Scientist: The target is the growth inhibitor PemK from Corynebacterium: MPRNIYYAPDMDGNAEPGEVVWVTMPSHPPRQRSMLVVGRERNEVLGLLISPESEHANDERWLGIGAGEWHESGKPCWVRLDKTLIVPESDLHRSGTIIPPRRFERVANRLRDRFDWG

The starting binder is a nanobody, numbered sequentially rather than by an antibody scheme: EVQLLESGGGEVQPGGSLRLSCAASGFTVSSYLMSWYRQAPGKQREWVSVITSSGITEYAESVKGRFTISRDNAKNTLYLQMSSLRAEDTAVYYCAKSVFFSFPPDPENVDYWGQGTLVTVKP

Computed backbone of the complex, before any changes:
């Protein structure tokens, strides 16, 4: 599946690249997680998991995106670059949170440079 | 209660074909990402194929062109049509249900596994 990335948030339509959305993850107990939308195919959304775990600062599979509304903790966060989630759009919970364009572009450039995105 | 019940495994000659089925209960197959995985003796469980809720399909490189994933929404059943079978396809095949899928595939993202059905490709 080819993966191309552009900043394109759309506040009045479907979830688009640049938006942060929430998904319920299988765990015990089930857990809401945020992800950064980086693409779409049909009614599926492509996303990168967001985590506040500080050990990610030392892990090249993760890239810092700072603090913002993308995590309930308010702590600095990282996105996971080496694993792309595919989620049906109907399973997403949207709050209208948008990552700033400069931070999104850092993610996009890293994906293109190291993870074979277009 | 979610249940996944695989069937259709068995012994087959090289070059042969089998169709695996996964009867689902407790959820609607077309509302989730459904996958097949397989595990050969002494090896890690590996991803074979996925069908998304919108009907997009993907395949592991080792099976592309030989295997076809599909579903029958009226029967709430997932299928794997396997053709041109090789000895390396010998494994227990598992049906899997997920809310989401990842590339590269990660079995830890699976919500529920079936019990497995054994496919043996004889020499």
């Amino acid at each position: 599946m080819p993966r191309n990335i552009y900043y394109a948030p759309d506040m009045d339509g479907n979830a688009e690249p640049g938006e942060v959305v929430w998904v319920t993850m299988p765990s015990h107990p089930p857990r809401q997680r945020s992800m950064l939308v980086v693409g779409r195919e049909r009614n599926e959304v492509l996303g990168l998991l967001i985590s506040p775990e500080s050990e990610h600062a030392n892990d090249e599979r993760w890239l810092g995106i700072g603090a913002g509304e993308w995590h309930e903790s308010g702590k600095p966060c990282w996105v996971r670059l080496d694993k792309t989630l595919i989620v049906p759009e109907s399973d997403l919970h949207r709050s209208g949170t948008i990552i700033p364009p400069r931070r999104f572009e850092r993610v996009a450039n890293r994906l293109r440079d190291r993870f074979d995105w277009g | 209660e979610v249940q996944l019940l695989e069937s259709g495994g068995g012994e087959v000659q090289p070059g042969g074909s089998l169709r695996l089925s996964c009867a689902a209960s407790g959820f609607t197959v077309s509302s989730y990402l459904m996958s097949w995985y397989r595990q050969a003796p002494g090896k890690q469980r590996e991803w074979v194929s996925v069908i998304t809720s919108s009907g997009i399909t993907e395949y592991a490189e080792s099976v592309k062109g030989r295997f076809t994933i599909s579903r029958d929404n009226a029967k709430n059943t997932l299928y794997l049509q396997m053709s041109s079978l090789r000895a390396e396809d010998t494994a227990v095949y598992y049906c899997a249900k997920s809310v989401f899928f990842s590339f590269p595939p990660d079995p830890e993202n699976v919500d529920y596994w079936g019990q497995g059905t054994l496919v043996t490709v004889k020499p």

Where do they meet?

Colleague: Mostly on the target's strands. In the binder's CDR3 loop, Phe101 and Phe103 form backbone hydrogen bonds with target Ile86 and Thr84, Phe100 covers a hydrophobic patch, and Asp106 forms a salt bridge with target Lys83. CDR2 hydrogen-bonds to target Glu44, while CDR1 rests against target Ile86 and Pro88. Every structure and binding outcome here is computed, not measured.

Scientist: Does changing binder Ser31 to Asp and Pro104 to Ala weaken the hold?

Colleague: Yes, the predicted hold is far weaker. Ser31 has no steady contact, and Pro104 only grazes target Asp82 and Lys83. The candidate has no reliable pose, so contacts cannot explain the loss.

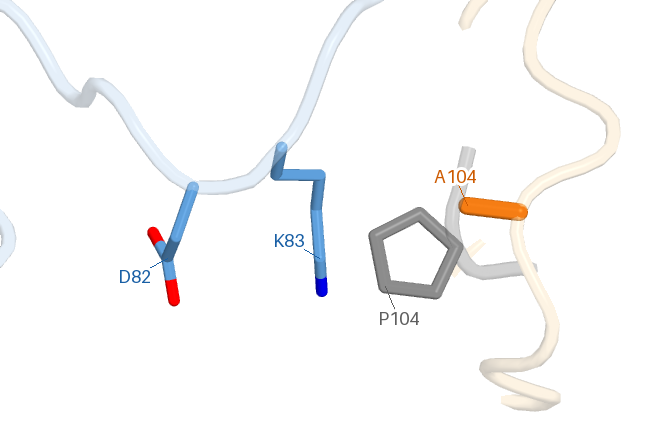
Pro104 to Ala overlaid on the starting pose near target Asp82 and Lys83, with the old side chain gray, the new orange and target residues blue. In every panel, a dashed line is a polar contact in that particular model; only those that persist from model to model count as bonds in the text.

Scientist: Tell me whether Ser54 to Arg with Asp106 to Asn binds better or worse than the template, our best design so far.

Colleague: Far worse, as modelled, with no dependable pose. Ser54 hydrogen-bonds to target Arg42 and Glu44, and Asp106 pairs with target Lys83. Arginine may crowd the first site, while neutral asparagine cannot keep the salt bridge.

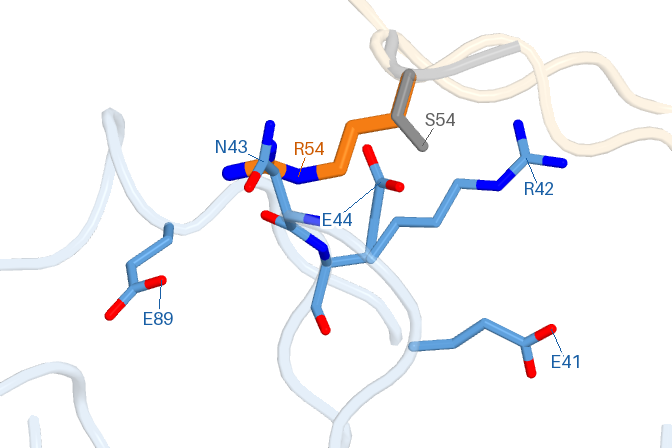
Ser54 to Arg overlaid on the template's pose near target Arg42 and Glu44.

Scientist: What's the binding verdict on Thr52 to Arg with Glu58 to Lys?

Colleague: Unfavorable: weaker predicted binding. Arg52 replaces threonine's hydrogen bond to target Glu44 with salt bridges to Glu41 and Glu44. But binder Ser54 loses its backbone bond to Glu44, and position 58 leaves target Met1. Added charge pairing apparently cannot compensate.

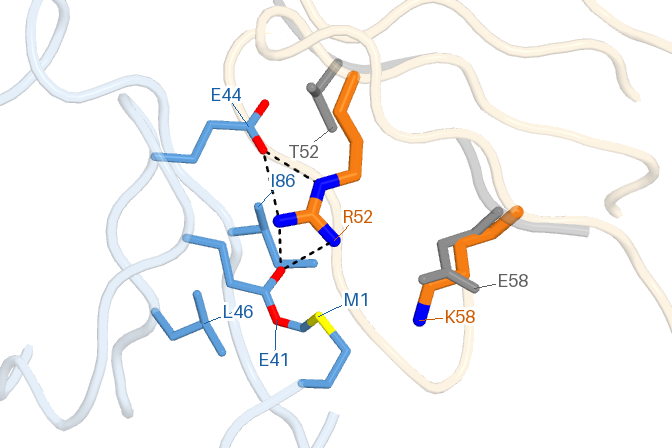
Thr52 to Arg and Glu58 to Lys near target Met1, Glu41 and Glu44.

Scientist: Do Glu58 to Gln and Phe100 to Leu loosen the hold?

Colleague: No, the predicted hold is about the same. Phe100 touches target Met25, Pro26, Leu85 and Val87; leucine keeps only Met25, and Gln58 just brushes target Met1. Some of that packing seems dispensable.

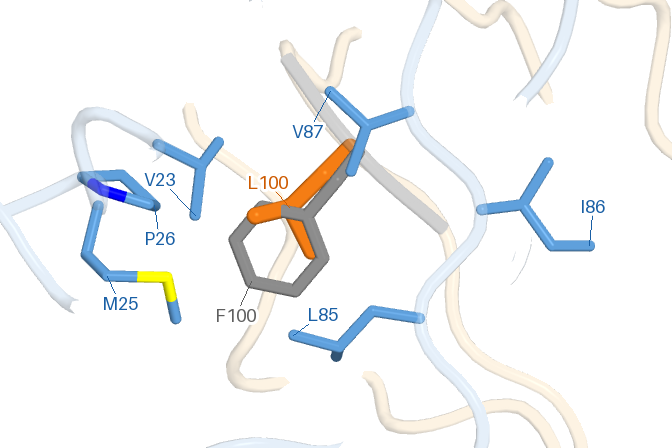
Phe100 to Leu near target Met25, Pro26, Leu85 and Val87.

Scientist: Is binding better or worse with Ser31 to Arg and Asp111 to Val?

Colleague: Neither; predicted binding is about equal. Position 31, previously free, skims target Pro88 and Asp91, and Val111 settles against target Pro26, which aspartate only grazes. These contacts look peripheral.

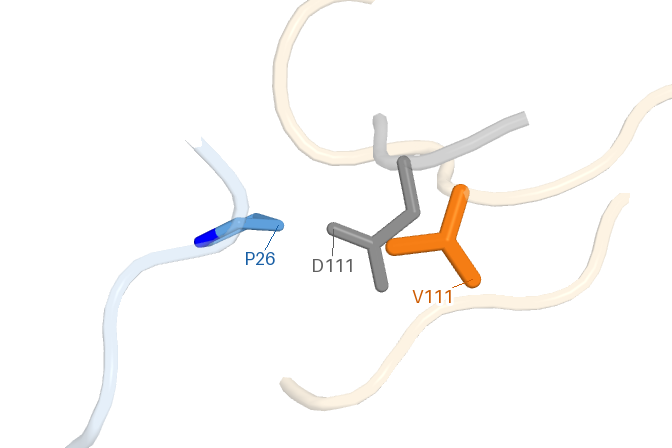
Asp111 to Val beside target Pro26.

Scientist: What's the verdict on Thr52 to Val with Gly55 to Met?

Colleague: Very unfavorable: far weaker predicted binding and no trustworthy pose. Valine lacks the hydroxyl that threonine offers target Glu44. Gly55 scarcely meets target Arg42, but its flexibility may help the loop turn. Either edit could be responsible.

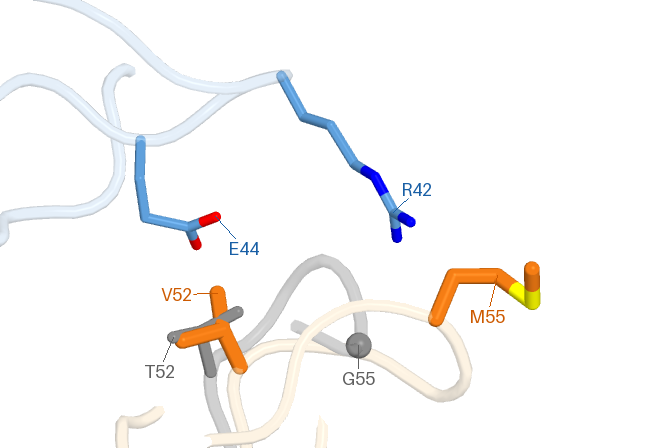
Thr52 to Val and Gly55 to Met overlaid on the template's pose near target Arg42 and Glu44.

Scientist: Do Glu58 to Lys and Phe100 to Trp reduce the hold?

Colleague: No, the modelled hold is essentially unaffected. Lys58 trades packing against target Met1 for a salt bridge with target Glu41. Trp100 covers the same hydrophobic patch as phenylalanine, suggesting room for different sizes there.

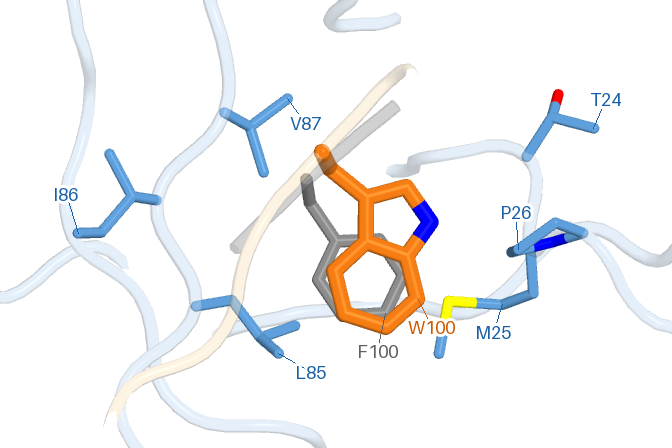
Phe100 to Trp near target Met25, Pro26, Leu85 and Val87.

Scientist: Tell me whether Ile56 to Phe with Val99 to Ile binds better or worse.

Colleague: Far worse in the prediction, which cannot place the binder reliably. Ile56 lies against target Met1, Glu41 and Arg42, while Val99 hardly reaches target Pro88 and Asp91. Extra bulk may fit poorly at either position.

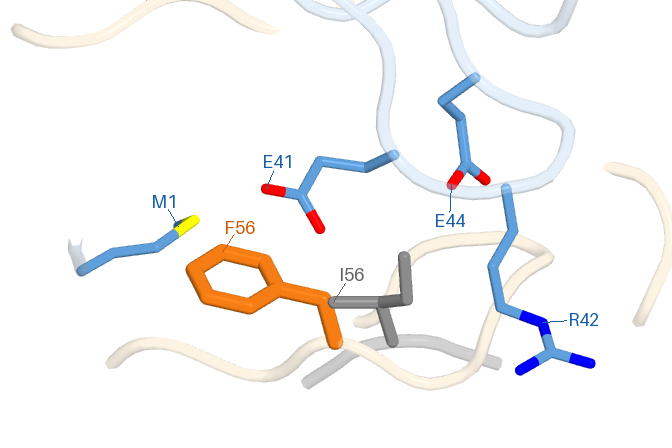
Ile56 to Phe near target Met1, Glu41 and Arg42.

Scientist: What's the verdict on Phe101 to Leu with Phe103 to Tyr?

Colleague: Unfavorable: much weaker computed binding, with an uncertain pose. Both phenylalanines bond to the target strand through their backbones, and Phe103 also leans on target Ile86. Different side chains may unsettle that pairing indirectly.

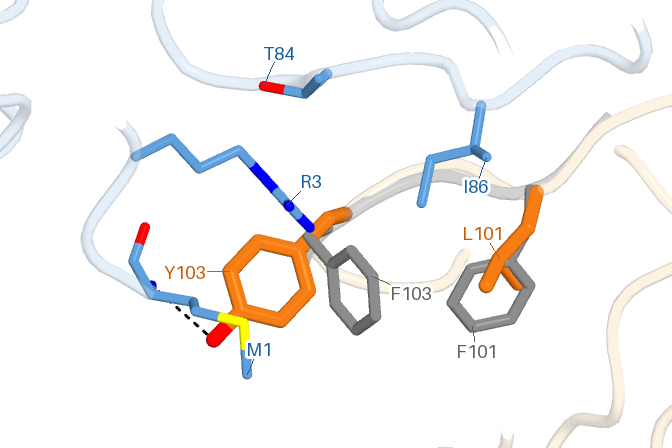
Phe101 to Leu and Phe103 to Tyr near target Thr84 and Ile86.

Scientist: Does Leu33 to Phe weaken the hold?

Colleague: No, the predicted hold becomes firmer, and this candidate becomes the template. Phe33 keeps leucine's contacts with target Ile86 and Pro88 and also reaches Glu44, while binder Ser102 gains target Leu85. The larger ring probably fills the space better.

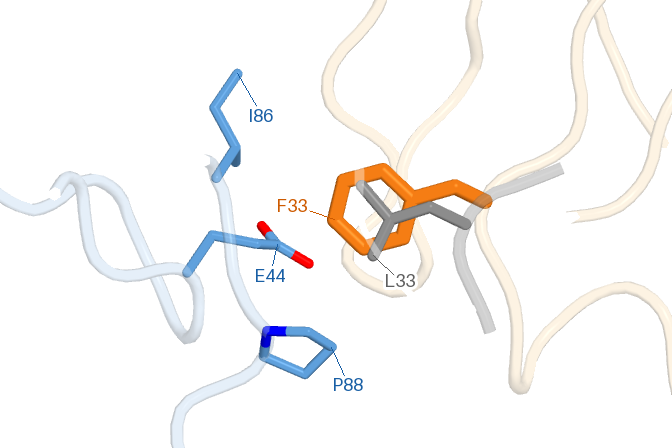
Leu33 to Phe near target Glu44, Ile86 and Pro88.

Scientist: Is Phe33 to Arg with Phe101 to Met better or worse?

Colleague: Far worse for predicted binding, with no credible pose. A charge replaces the ring beside nonpolar target Ile86 and Pro88, plausibly a poor match. Met101 might also disturb the backbone bond to Ile86.

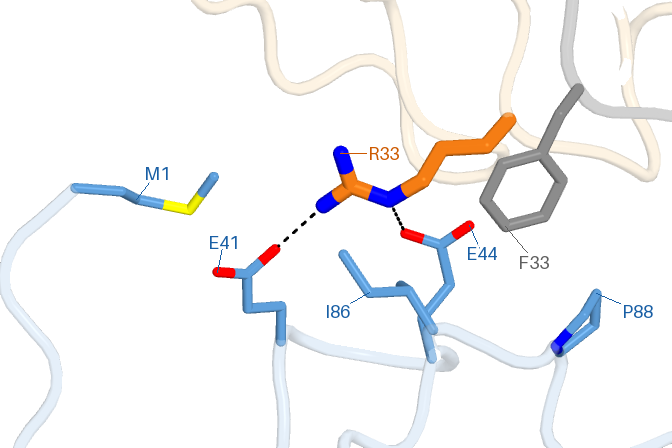
Phe33 to Arg overlaid on the template's pose near target Glu44, Ile86 and Pro88.

Scientist: What's the verdict on Glu58 to Tyr with Phe101 to Ile?

Colleague: Favorable: stronger predicted binding, so both enter the template. Glu58 touches target Met1 and bonds to its backbone; tyrosine instead lies against both Met1 and Ile86. Ile101 retains the backbone bond to Ile86, and binder Phe103 gains Met1. Broader packing may outweigh two losses: binder Ser53's hydrogen bond to target Glu44 and binder Ser54's packing against target Arg42. Neither edit can be credited alone.

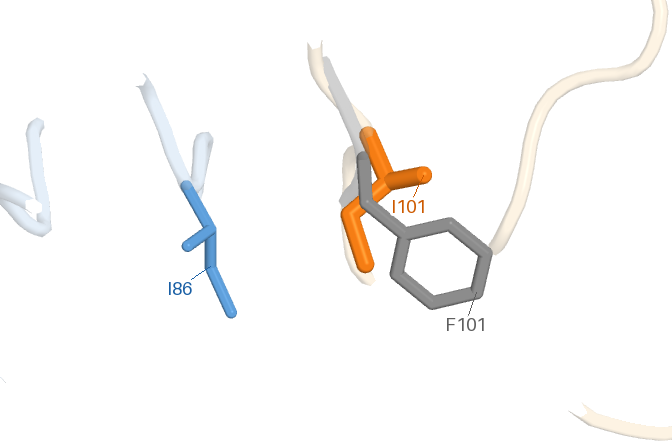
Phe101 to Ile beside target Ile86.

Scientist: Do Ser54 to Tyr and Pro104 to Gln reduce the hold?

Colleague: Yes, the expected hold drops sharply, and the pose is unresolved. In the template, Ser54 hydrogen-bonds to target Glu44 and Pro104 rests on target Lys83. Tyrosine may be too large, or losing proline may slacken CDR3.

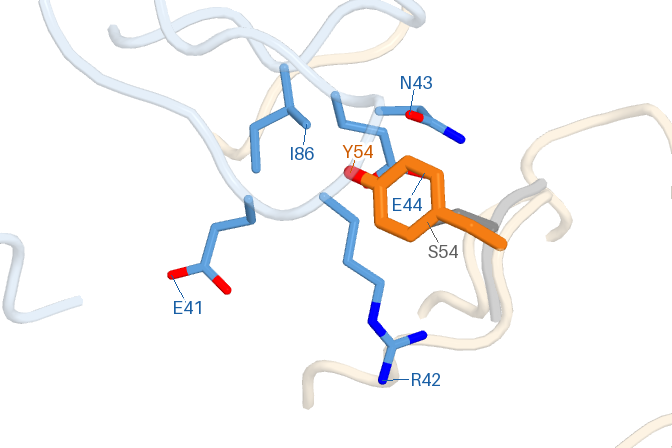
Ser54 to Tyr overlaid on the template's pose near target Arg42 and Glu44.

Scientist: Tell me whether Phe100 to Leu with Asn109 to Phe binds better or worse.

Colleague: Better, as predicted, and both are carried forward. Leu100 keeps target Pro26 and Val87 but releases Met25 and Leu85. Where Asn109 only brushes Pro26, Phe109 covers target Met25, Pro26, Lys83 and Leu85, so the two new side chains appear to share the patch. Binder Asp106 also gains packing against Lys83, while binder Ser102 loses Leu85.

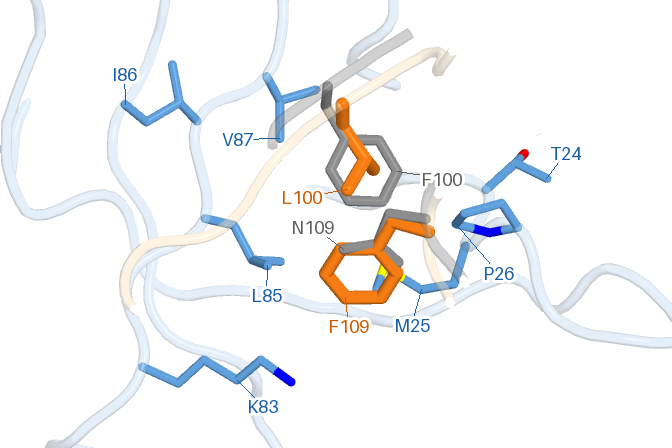
Phe100 to Leu and Asn109 to Phe near target Met25, Pro26, Lys83, Leu85 and Val87.

Scientist: What's the verdict on Ser53 to His?

Colleague: Indifferent: no real change in predicted binding. Serine only skims target Glu44 and Pro88. His53 gains a backbone hydrogen bond to Glu44, but binder Ser54 loses packing there, perhaps an even trade.

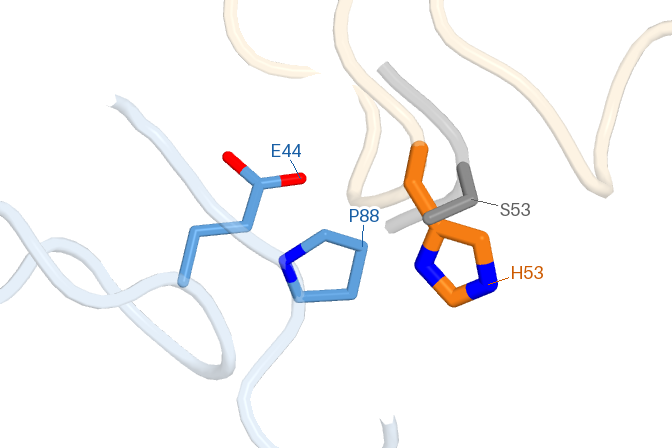
Ser53 to His near target Glu44 and Pro88.

Scientist: Do Ile56 to Arg and Tyr58 to Gln loosen the hold?

Colleague: Yes, the modelled hold is reduced. Arg56 exchanges packing against target Glu41 and Arg42 for a salt bridge with Glu44, and Gln58 loses target Met1 and Ile86. Binder Ser54, Phe103 and Asp106 also shed packing. Again, a salt bridge seems insufficient compensation.

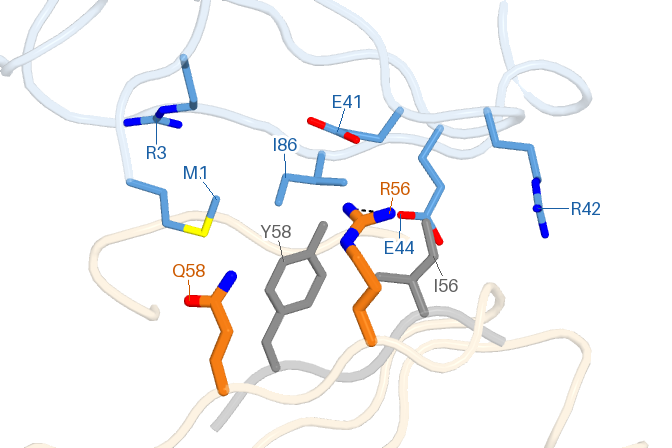
Ile56 to Arg and Tyr58 to Gln near target Met1, Glu41, Arg42, Glu44 and Ile86.

Scientist: Is Ile56 to Phe with Ile101 to Leu better or worse?

Colleague: Far worse for predicted binding, although both positions keep their contacts. Binder Ser53 regains a hydrogen bond to target Glu44, but binder Ser54, Tyr58 and Asp106 lose packing against target Glu44, Ile86 and Lys83, respectively. The loops may shift, though contacts hardly explain so large a drop.

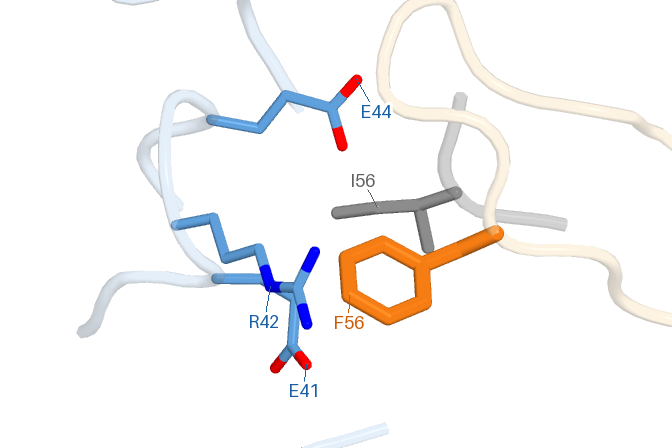
Ile56 to Phe near target Glu41, Arg42 and Glu44.

Scientist: What's the verdict on Ser53 to Gln?

Colleague: Indifferent: predicted binding is similar, so the template stays. Glutamine turns serine's glancing contacts into a backbone bond to target Glu44 and packing against Pro88, and binder Ser54 regains target Arg42. These additions bring no evident benefit.

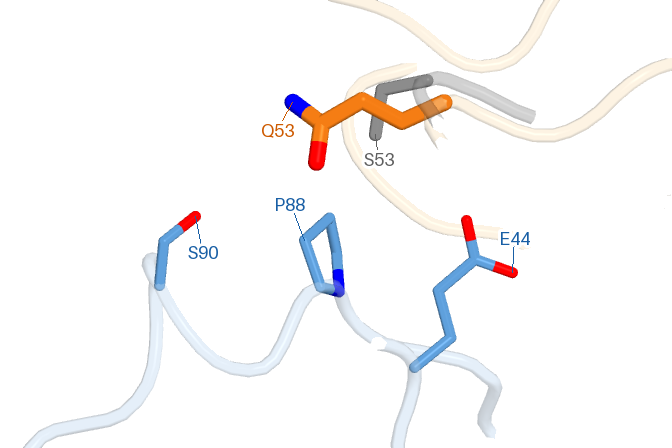
Ser53 to Gln near target Glu44, Pro88 and Ser90.

Scientist: Which design is best overall?

Colleague: The one carrying Leu33 to Phe, Glu58 to Tyr, Phe100 to Leu, Phe101 to Ile and Asn109 to Phe. Its interface is confidently modelled, and its predicted binding is far better than the starting binder's. Its sequence is: EVQLLESGGGEVQPGGSLRLSCAASGFTVSSYFMSWYRQAPGKQREWVSVITSSGITYYAESVKGRFTISRDNAKNTLYLQMSSLRAEDTAVYYCAKSVLISFPPDPEFVDYWGQGTLVTVKP

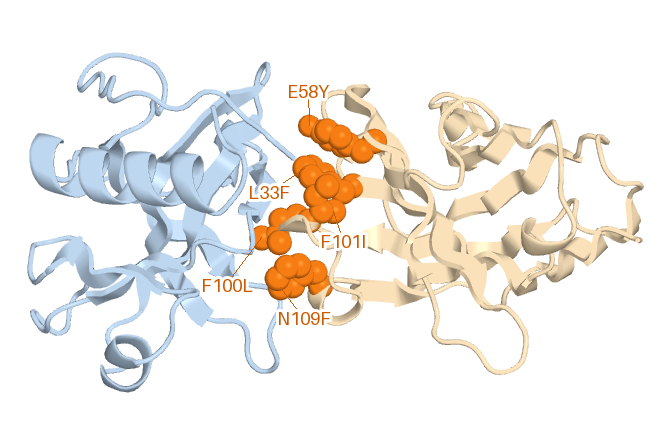
The final complex, with the target pale blue, the binder pale orange and side chains that differ from the start as orange spheres.

Scientist: So what does this target want from a binder?

Colleague: The predictions favor backbone pairing from binder Ile101 and Phe103 to target Ile86 and Thr84, surrounded by nonpolar packing. That means aromatic rings at binder positions 33 and 58 beside Ile86, and leucine at 100 with phenylalanine at 109 over target Met25, Pro26, Leu85 and Val87. They also favor keeping small hydroxyl side chains at binder 52 and 54 for target Glu44, isoleucine at 56, and Pro104 and Asp106 beside target Lys83. Binder position 53 tolerates some variation.

They disfavor arginine in place of the binder's residues at 33, 52 or 56, bulk at 54, phenylalanine at 56 and leucine at 101. Those warnings all come from paired edits, so individual blame remains uncertain.